The target was a bacterial ABM domain-containing protein.

Target sequence: MILELARIDIKESTNAEFEAALEKAKGVISQAKGFQKISVKKCIEQANRYILLIEWDTLEDHTIGFRESELFKEWRALIGPFFLEPPLVQHYI

Starting antibody Fv, numbered sequentially along each chain: VH: QVQLVQSGAEVKKPGASVKVSCKASGYTGTYIFFHWVRQAPGQGLEWMGETGTKSDVTTYNEKFKGKATMTRDTSTSTAYMELSSLRSEDTAVYYCTILKRGILPGGYWGQGTLVTVSS VL: DIVMTQTPLSLSVTPGQPASISCRSSQSLVSSDGYTFLEWYLQKPGQSPKLLIYKVSNRYSGVPDRFSGSGSGTGFTLKISRVEAEDVGVYYCFQDYFYPDTFGGGTKLEIK

Folding the sequences together gives this model.
Amino acid sequence: MILELARIDIKESTNAEFEAALEKAKGVISQAKGFQKISVKKCIEQANRYILLIEWDTLEDHTIGFRESELFKEWRALIGPFFLEPPLVQHYI
Amino acid sequence: QVQLVQSGAEVKKPGASVKVSCKASGYTGTYIFFHWVRQAPGQGLEWMGETGTKSDVTTYNEKFKGKATMTRDTSTSTAYMELSSLRSEDTAVYYCTILKRGILPGGYWGQGTLVTVSS
Amino acid sequence: DIVMTQTPLSLSVTPGQPASISCRSSQSLVSSDGYTFLEWYLQKPGQSPKLLIYKVSNRYSGVPDRFSGSGSGTGFTLKISRVEAEDVGVYYCFQDYFYPDTFGGGTKLEIK
Repeated sequence: MILELARIDIKESTNAEFEAALEKAKGVISQAKGFQKISVKKCIEQANRYILLIEWDTLEDHTIGFRESELFKEWRALIGPFFLEPPLVQHYI
Repeated sequence: QVQLVQSGAEVKKPGASVKVSCKASGYTGTYIFFHWVRQAPGQGLEWMGETGTKSDVTTYNEKFKGKATMTRDTSTSTAYMELSSLRSEDTAVYYCTILKRGILPGGYWGQGTLVTVSS
Repeated sequence: DIVMTQTPLSLSVTPGQPASISCRSSQSLVSSDGYTFLEWYLQKPGQSPKLLIYKVSNRYSGVPDRFSGSGSGTGFTLKISRVEAEDVGVYYCFQDYFYPDTFGGGTKLEIK
């Protein structure tokens, strides 16, 4: 099991739209090979900051399998327009 | 073999609209994301936006919001782009494409559709 | 927007000689997990653009091995080891890392 942590900062005043888009995006990523679980946390101190905690069977299931899939294209299209900057993504064992 | 076939050239007057179609055949991917790219005469390529045929997602380059409306018909694997309130500077070749990512099928381009706006 | 700057704007090459085209992005095209979102296209005269290279260095199907791509971060290079007459056209780099997707301004290759 590999834990992905993704820190996402979104454009101001787009929280409701982003959260709705993210609910659809959860349905997309849950179809990915090796996906186990996703949790979303909103930062208390910064209203535009979210952390995604995503569990994968293997690192390569995320960094190659998902990243190079059509599911990733849909994921990016759903939530990518909200990003203020590229997400910070790190993996933990 | 994947082919993207676009509708034919159009000549329009200022203030009119035009709808360009792009039909994919032979594509085996689960989702099709059509991208639209503009090329004004003698100029470079400019990404306009993308739309999926199985998802309800369309993403526009902000420069073209309000000018372009991108839609699709999943049952026919066809994408459409409508340009409204045409002006002479909208004269360009408009391409549809399925872009490449990793090992997925992609890198396919339509033949382009020339839209000429003249009085 | 990520600005993609190509140099040179044009070049004339004697057939059989090498060519090198540079592309610089205004910010890194590498995700924090190491994926790089950089492609190269060729538009031959009167034709649609054609994919040459994806993911920095992977040649698309049917692309001759005289074409190679390299680079990382913000700097990328397309090389043609021996230019042929059929290589004439405009070369574009492209990124789809951060919306909006953007092309470089293009580099015109001519035969001297």

All structures and binding effects here are computed estimates that only experiments could confirm.

## Light-chain F98I

Incorporating light-chain F98I was predicted to reduce affinity. In CDR-L3, F98 had rested against the target's F83, L84, E85 and P86, but isoleucine reached only P86. Its shorter, β-branched side chain probably covered this loop poorly, and a new contact between light-chain D33 and target H91 did not compensate.

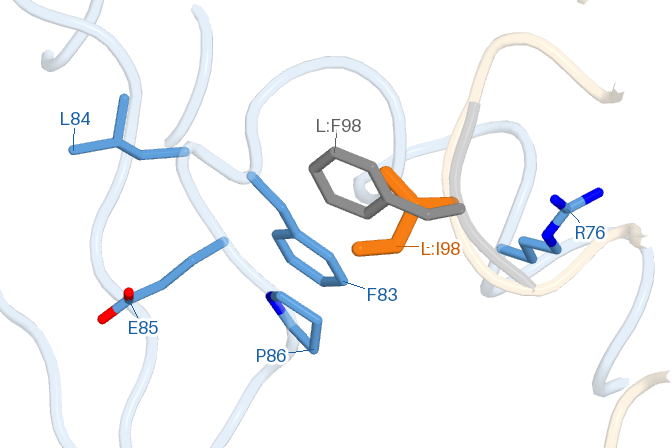
Light-chain F98I near target F83, L84, E85 and P86, with the old side chain gray, the new one orange and target residues blue. Here and below, any dashes link polar atoms that lie close in one sampled model; the text counts only contacts that most of the models share.

## Light-chain Y97I

Light-chain Y97I left the predicted hold on the target much looser than that of the starting design. Y97, in CDR-L3, had lain against target P86, and with isoleucine no reliable binding arrangement emerged. Aromatic rings often stack well on proline, so losing that flat face was a plausible cause.

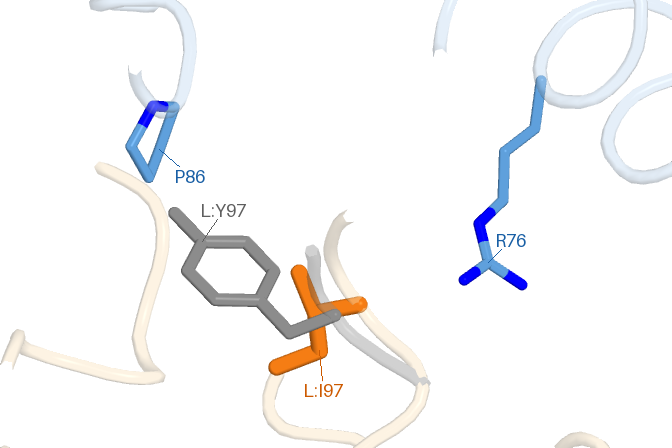
Light-chain Y97I beside target R76 and P86.

## Heavy-chain V57A

Under heavy-chain V57A, computed affinity held about steady. In CDR-H2, valine had touched target A77 and L78, while alanine kept only A77. The L78 contact apparently contributed little, but removing it brought no advantage, so valine stayed.

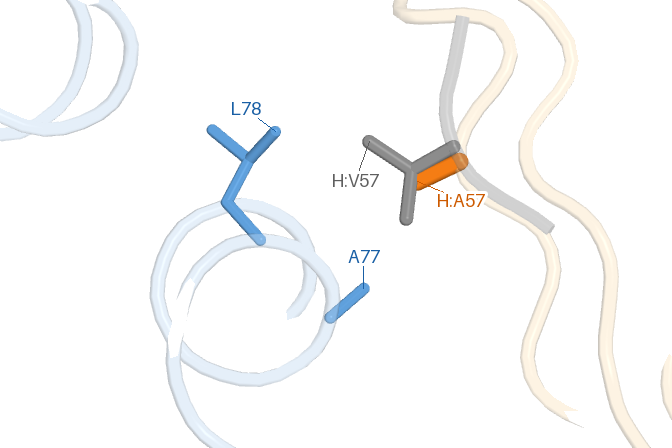
Heavy-chain V57A beside target A77 and L78.

## Light-chain D96G

As for light-chain D96G, the binder was predicted to bind far worse. This CDR-L3 residue had hydrogen-bonded to target R76 through the backbone, and the variant could not be placed with confidence. Glycine can still make backbone bonds, so the trouble may have been a more flexible loop or the loss of negative charge near the arginine.

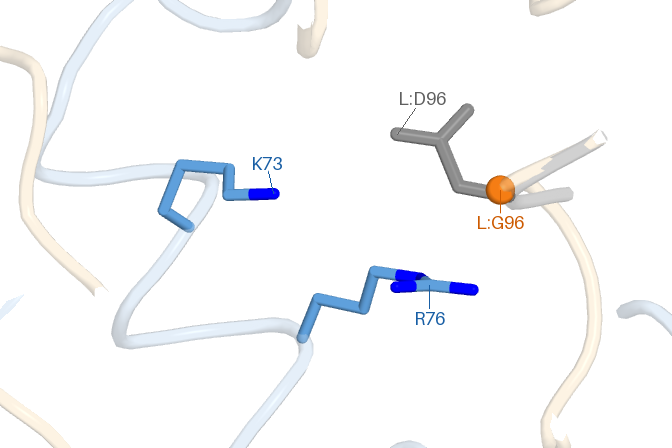
Light-chain D96G near target K73 and R76, with the variant overlaid on the earlier design's pose.

## Heavy-chain G29N with light-chain Q27L and S31R

The variant combining heavy-chain G29N with light-chain Q27L and S31R had far lower predicted affinity than the best design so far. The original residues, in CDR-H1 and CDR-L1, had only grazed target E70, P86 and R67, respectively. After the swaps, no dependable complex was modelled. An arginine near R67 could have been repelled, and replacing glycine could have strained its loop, but no single swap could be blamed.

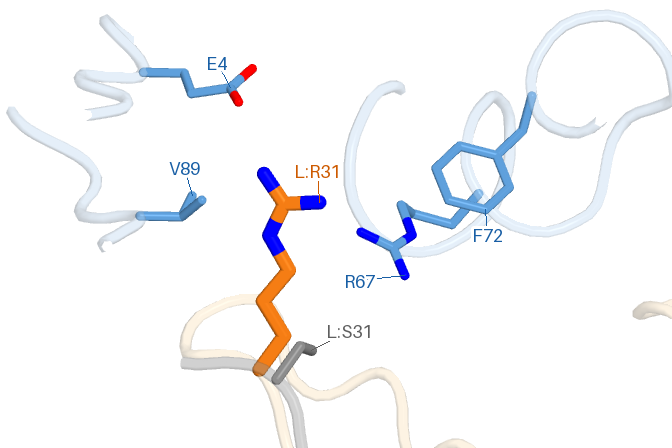
Light-chain S31R among target E4, R67, F72 and V89.

## Light-chain Y99M

Light-chain Y99M made the binder much looser in the prediction than the best design so far. The CDR-L3 tyrosine had packed against target R76, G80 and P81, and methionine left the binding position uncertain. A rigid ring probably suited the shallow helical surface around glycine better than a flexible chain did.

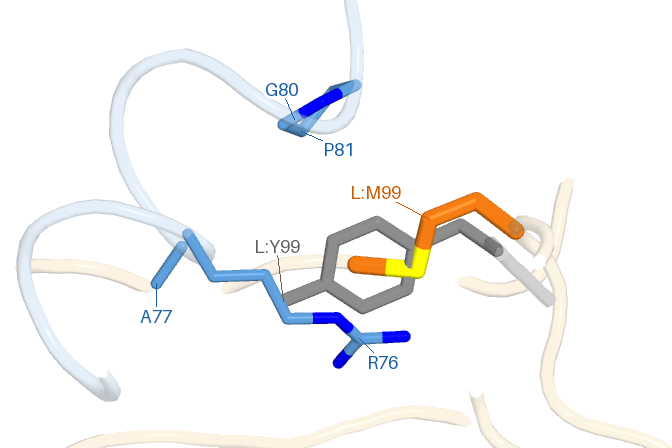
Light-chain Y99M beside target R76, A77, G80 and P81.

## Heavy-chain F33I

Incorporating heavy-chain F33I was expected to reduce affinity sharply. From CDR-H1, F33 had covered target K73, E74 and A77, about one turn of helix. With isoleucine there was no trustworthy placement, suggesting that being hydrophobic was insufficient without the ring's shape and reach.

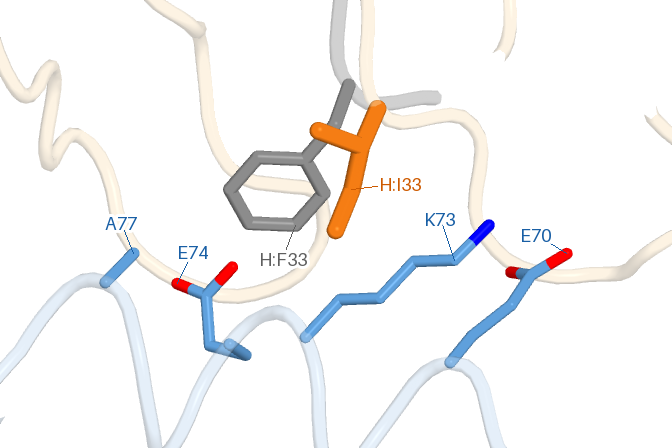
Heavy-chain F33I beside target E70, K73, E74 and A77.

## Light-chain Y97L

Light-chain Y97L left the modelled hold much looser than that of the best design so far. Like isoleucine, leucine gave no convincing complex where tyrosine had met target P86. Because two differently branched side chains both fared badly, the missing ring was a likelier explanation than β-branching.

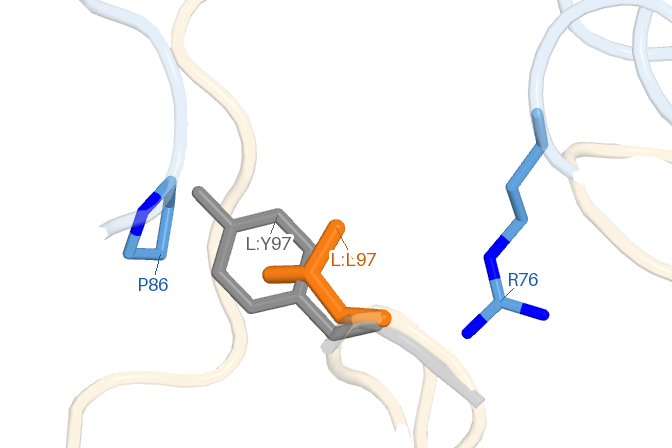
Light-chain Y97L near target R76 and P86, with the variant overlaid on the earlier design's pose.

## Light-chain F37Y

Under light-chain F37Y, predicted affinity went up. This CDR-L1 position only brushed target R67 and F72, both before and after the swap. Elsewhere in the light chain, Y99 gained a hydrogen bond to target R76, and D33 gained contact with target H91. The added hydroxyl may have helped settle the neighboring loops, though its own contacts did not explain the gain. This variant became the best design so far.

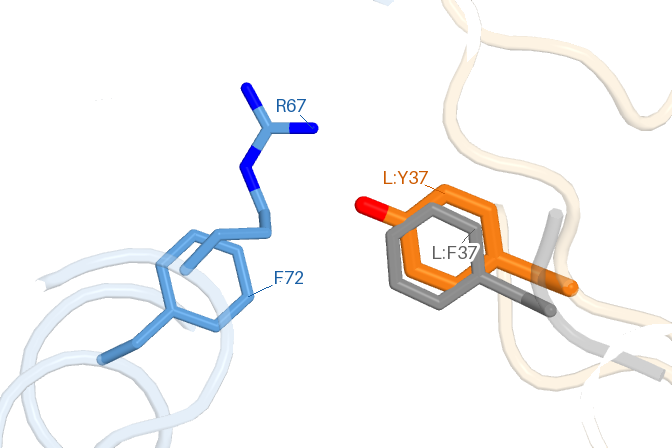
Light-chain F37Y beside target R67 and F72.

## Heavy-chain Y31S

As for heavy-chain Y31S, the binder ended up binding better in the prediction. In CDR-H1, tyrosine had packed against target E70 and E74, with a backbone hydrogen bond to E70 and another hydrogen bond to E74. Serine gave up only the E74 packing and added a backbone hydrogen bond to target K73.

Nearby, heavy-chain K54 came against E74, and heavy-chain S55 traded packing for a hydrogen bond to that glutamate. Light-chain D33 lost its contact with target H91. The smaller residue probably let the heavy-chain loops fit more closely around this charged helix. Y31S was carried forward with F37Y.

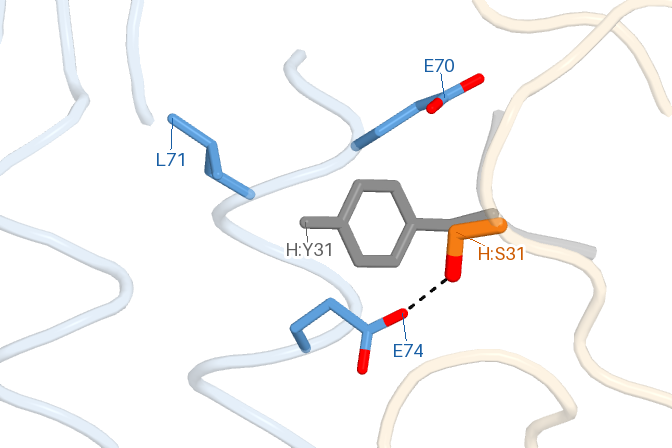
Heavy-chain Y31S beside target E70, L71 and E74.

## Heavy-chain F33Y

The heavy-chain F33Y variant's computed affinity was far lower than that of the best design so far. Tyrosine kept target K73 and E74 but lost A77. Neighboring heavy-chain S31 also lost its packing on target E70 and its hydrogen bonds to K73 and E74.

A new salt bridge from heavy-chain E50 to target R76, and renewed contact between light-chain D33 and target H91, did not offset this. The hydroxyl may have displaced CDR-H1. Together with F33I, this suggested a site closely fitted to phenylalanine.

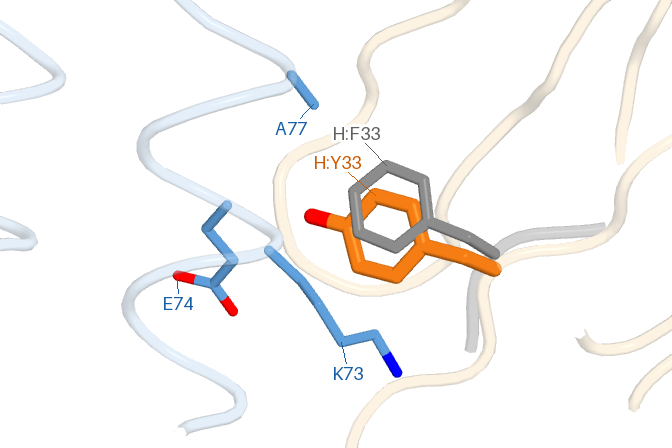
Heavy-chain F33Y beside target K73, E74 and A77.

## Heavy-chain T53L

Heavy-chain T53L likely made the binder looser than the best design so far, according to the prediction. Neither residue at this CDR-H2 position touched the target consistently, but adjacent heavy-chain K54 lost its packing against target E74. The effect was probably indirect, with the bulkier leucine shifting the loop.

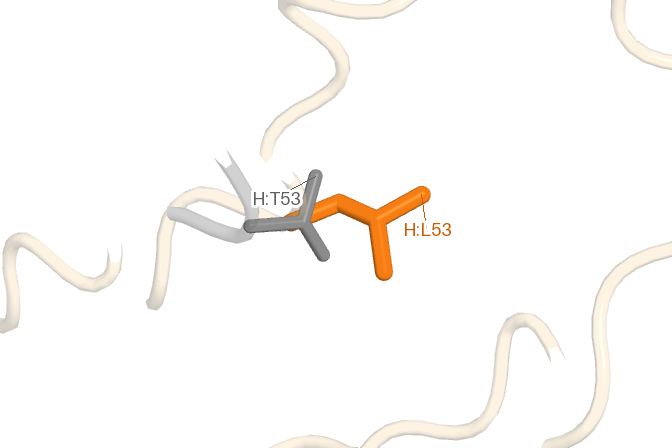
Heavy-chain T53L, with no target residue close enough to be drawn.

## Light-chain D33L

Incorporating light-chain D33L was predicted to cut affinity heavily. The CDR-L1 aspartate had touched target T63 and formed a salt bridge with target R67, and leucine produced no well-defined complex. A similarly sized but nonpolar side chain could not pair with the arginine, which pointed to charge as the important property.

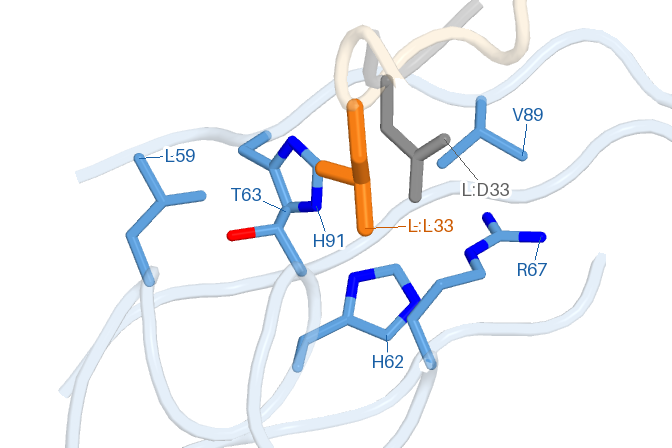
Light-chain D33L near target T63, R67, V89 and H91, with the variant overlaid on the earlier design's pose.

## Heavy-chain I103P with light-chain S31T and F98L

Heavy-chain I103P with light-chain S31T and F98L left the predicted hold tighter than that of the best design so far. In CDR-H3, P103 packed against target E68, and in CDR-L1, T31 packed against target R67, where their predecessors had made only glancing contact. In CDR-L3, L98 lost target L84 but kept F83, E85 and P86, more than isoleucine had managed.

Heavy-chain R101 also gained packing on target R76. Three other packing contacts disappeared: heavy-chain S31 with target E70, heavy-chain V57 with target A77, and light-chain S32 with target V89. Proline may have stiffened its loop, and threonine's methyl may have filled a gap, but the swaps were not tested separately. All three were carried forward.

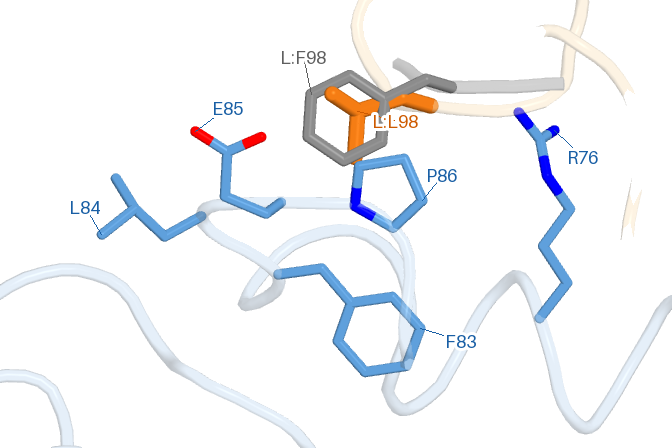
Light-chain F98L beside target F83, L84, E85 and P86.

## Light-chain Y97F

Under light-chain Y97F, modelled affinity stayed about the same. Phenylalanine kept the contact with target P86, although heavy-chain R101 lost its packing on target R76. Set against the isoleucine and leucine variants, this suggested that the ring mattered and the hydroxyl was dispensable. Tyrosine was retained.

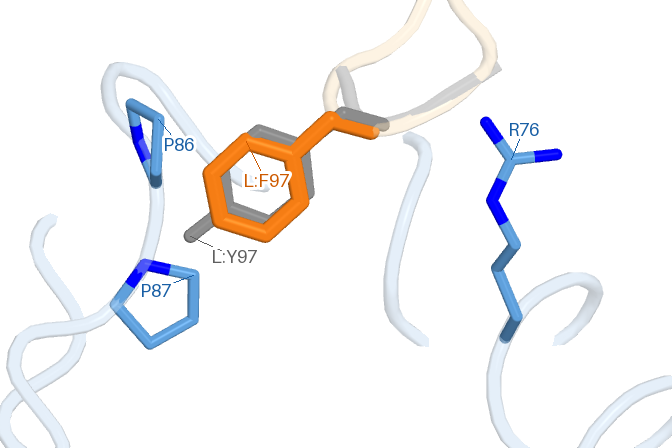
Light-chain Y97F near target R76, P86 and P87.

## The final design and what the target wanted

The best design overall carried heavy-chain Y31S and I103P with light-chain S31T, F37Y and F98L. It was predicted to bind far better than the starting design, with a confidently modelled interface in which light-chain Y37 now hydrogen-bonded to target R67.

Final sequence: VH: QVQLVQSGAEVKKPGASVKVSCKASGYTGTSIFFHWVRQAPGQGLEWMGETGTKSDVTTYNEKFKGKATMTRDTSTSTAYMELSSLRSEDTAVYYCTILKRGPLPGGYWGQGTLVTVSS VL: DIVMTQTPLSLSVTPGQPASISCRSSQSLVTSDGYTYLEWYLQKPGQSPKLLIYKVSNRYSGVPDRFSGSGSGTGFTLKISRVEAEDVGVYYCFQDYLYPDTFGGGTKLEIK

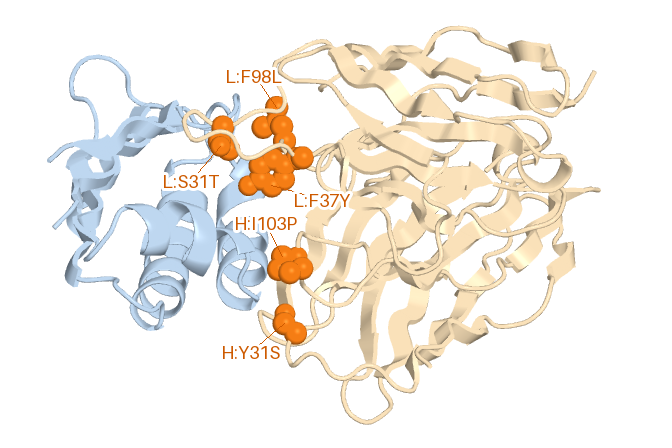
The whole final complex, with the target pale blue, the binder pale orange and side chains that differ from the start as orange spheres.

The predictions favored rings at three positions: phenylalanine at heavy-chain 33 against target K73, E74 and A77, tyrosine or phenylalanine at light-chain 97 against target P86, and tyrosine at light-chain 99 against target R76, G80 and P81. Light-chain 98 seemed to need reach across the target's F83–P86 loop, which phenylalanine or leucine provided.

Around the target's charged residues, the predictions favored aspartate at light-chain 33 and 96, facing R67 and R76, and tyrosine at light-chain 37. A small hydrogen-bonding serine at heavy-chain 31 suited target E70, K73 and E74. Salt bridges from light-chain K55 to target E68 and light-chain D101 to target R76 were present at both start and finish, though never tested. Heavy-chain P103 and light-chain T31 were supported only in combination with L98, while heavy-chain 57 tolerated alanine.

The swaps to avoid, on these predictions, were aliphatic replacements for the three key rings, tyrosine at heavy-chain 33, isoleucine at light-chain 98, leucine at heavy-chain 53, and removal of the aspartate at light-chain 33 or 96.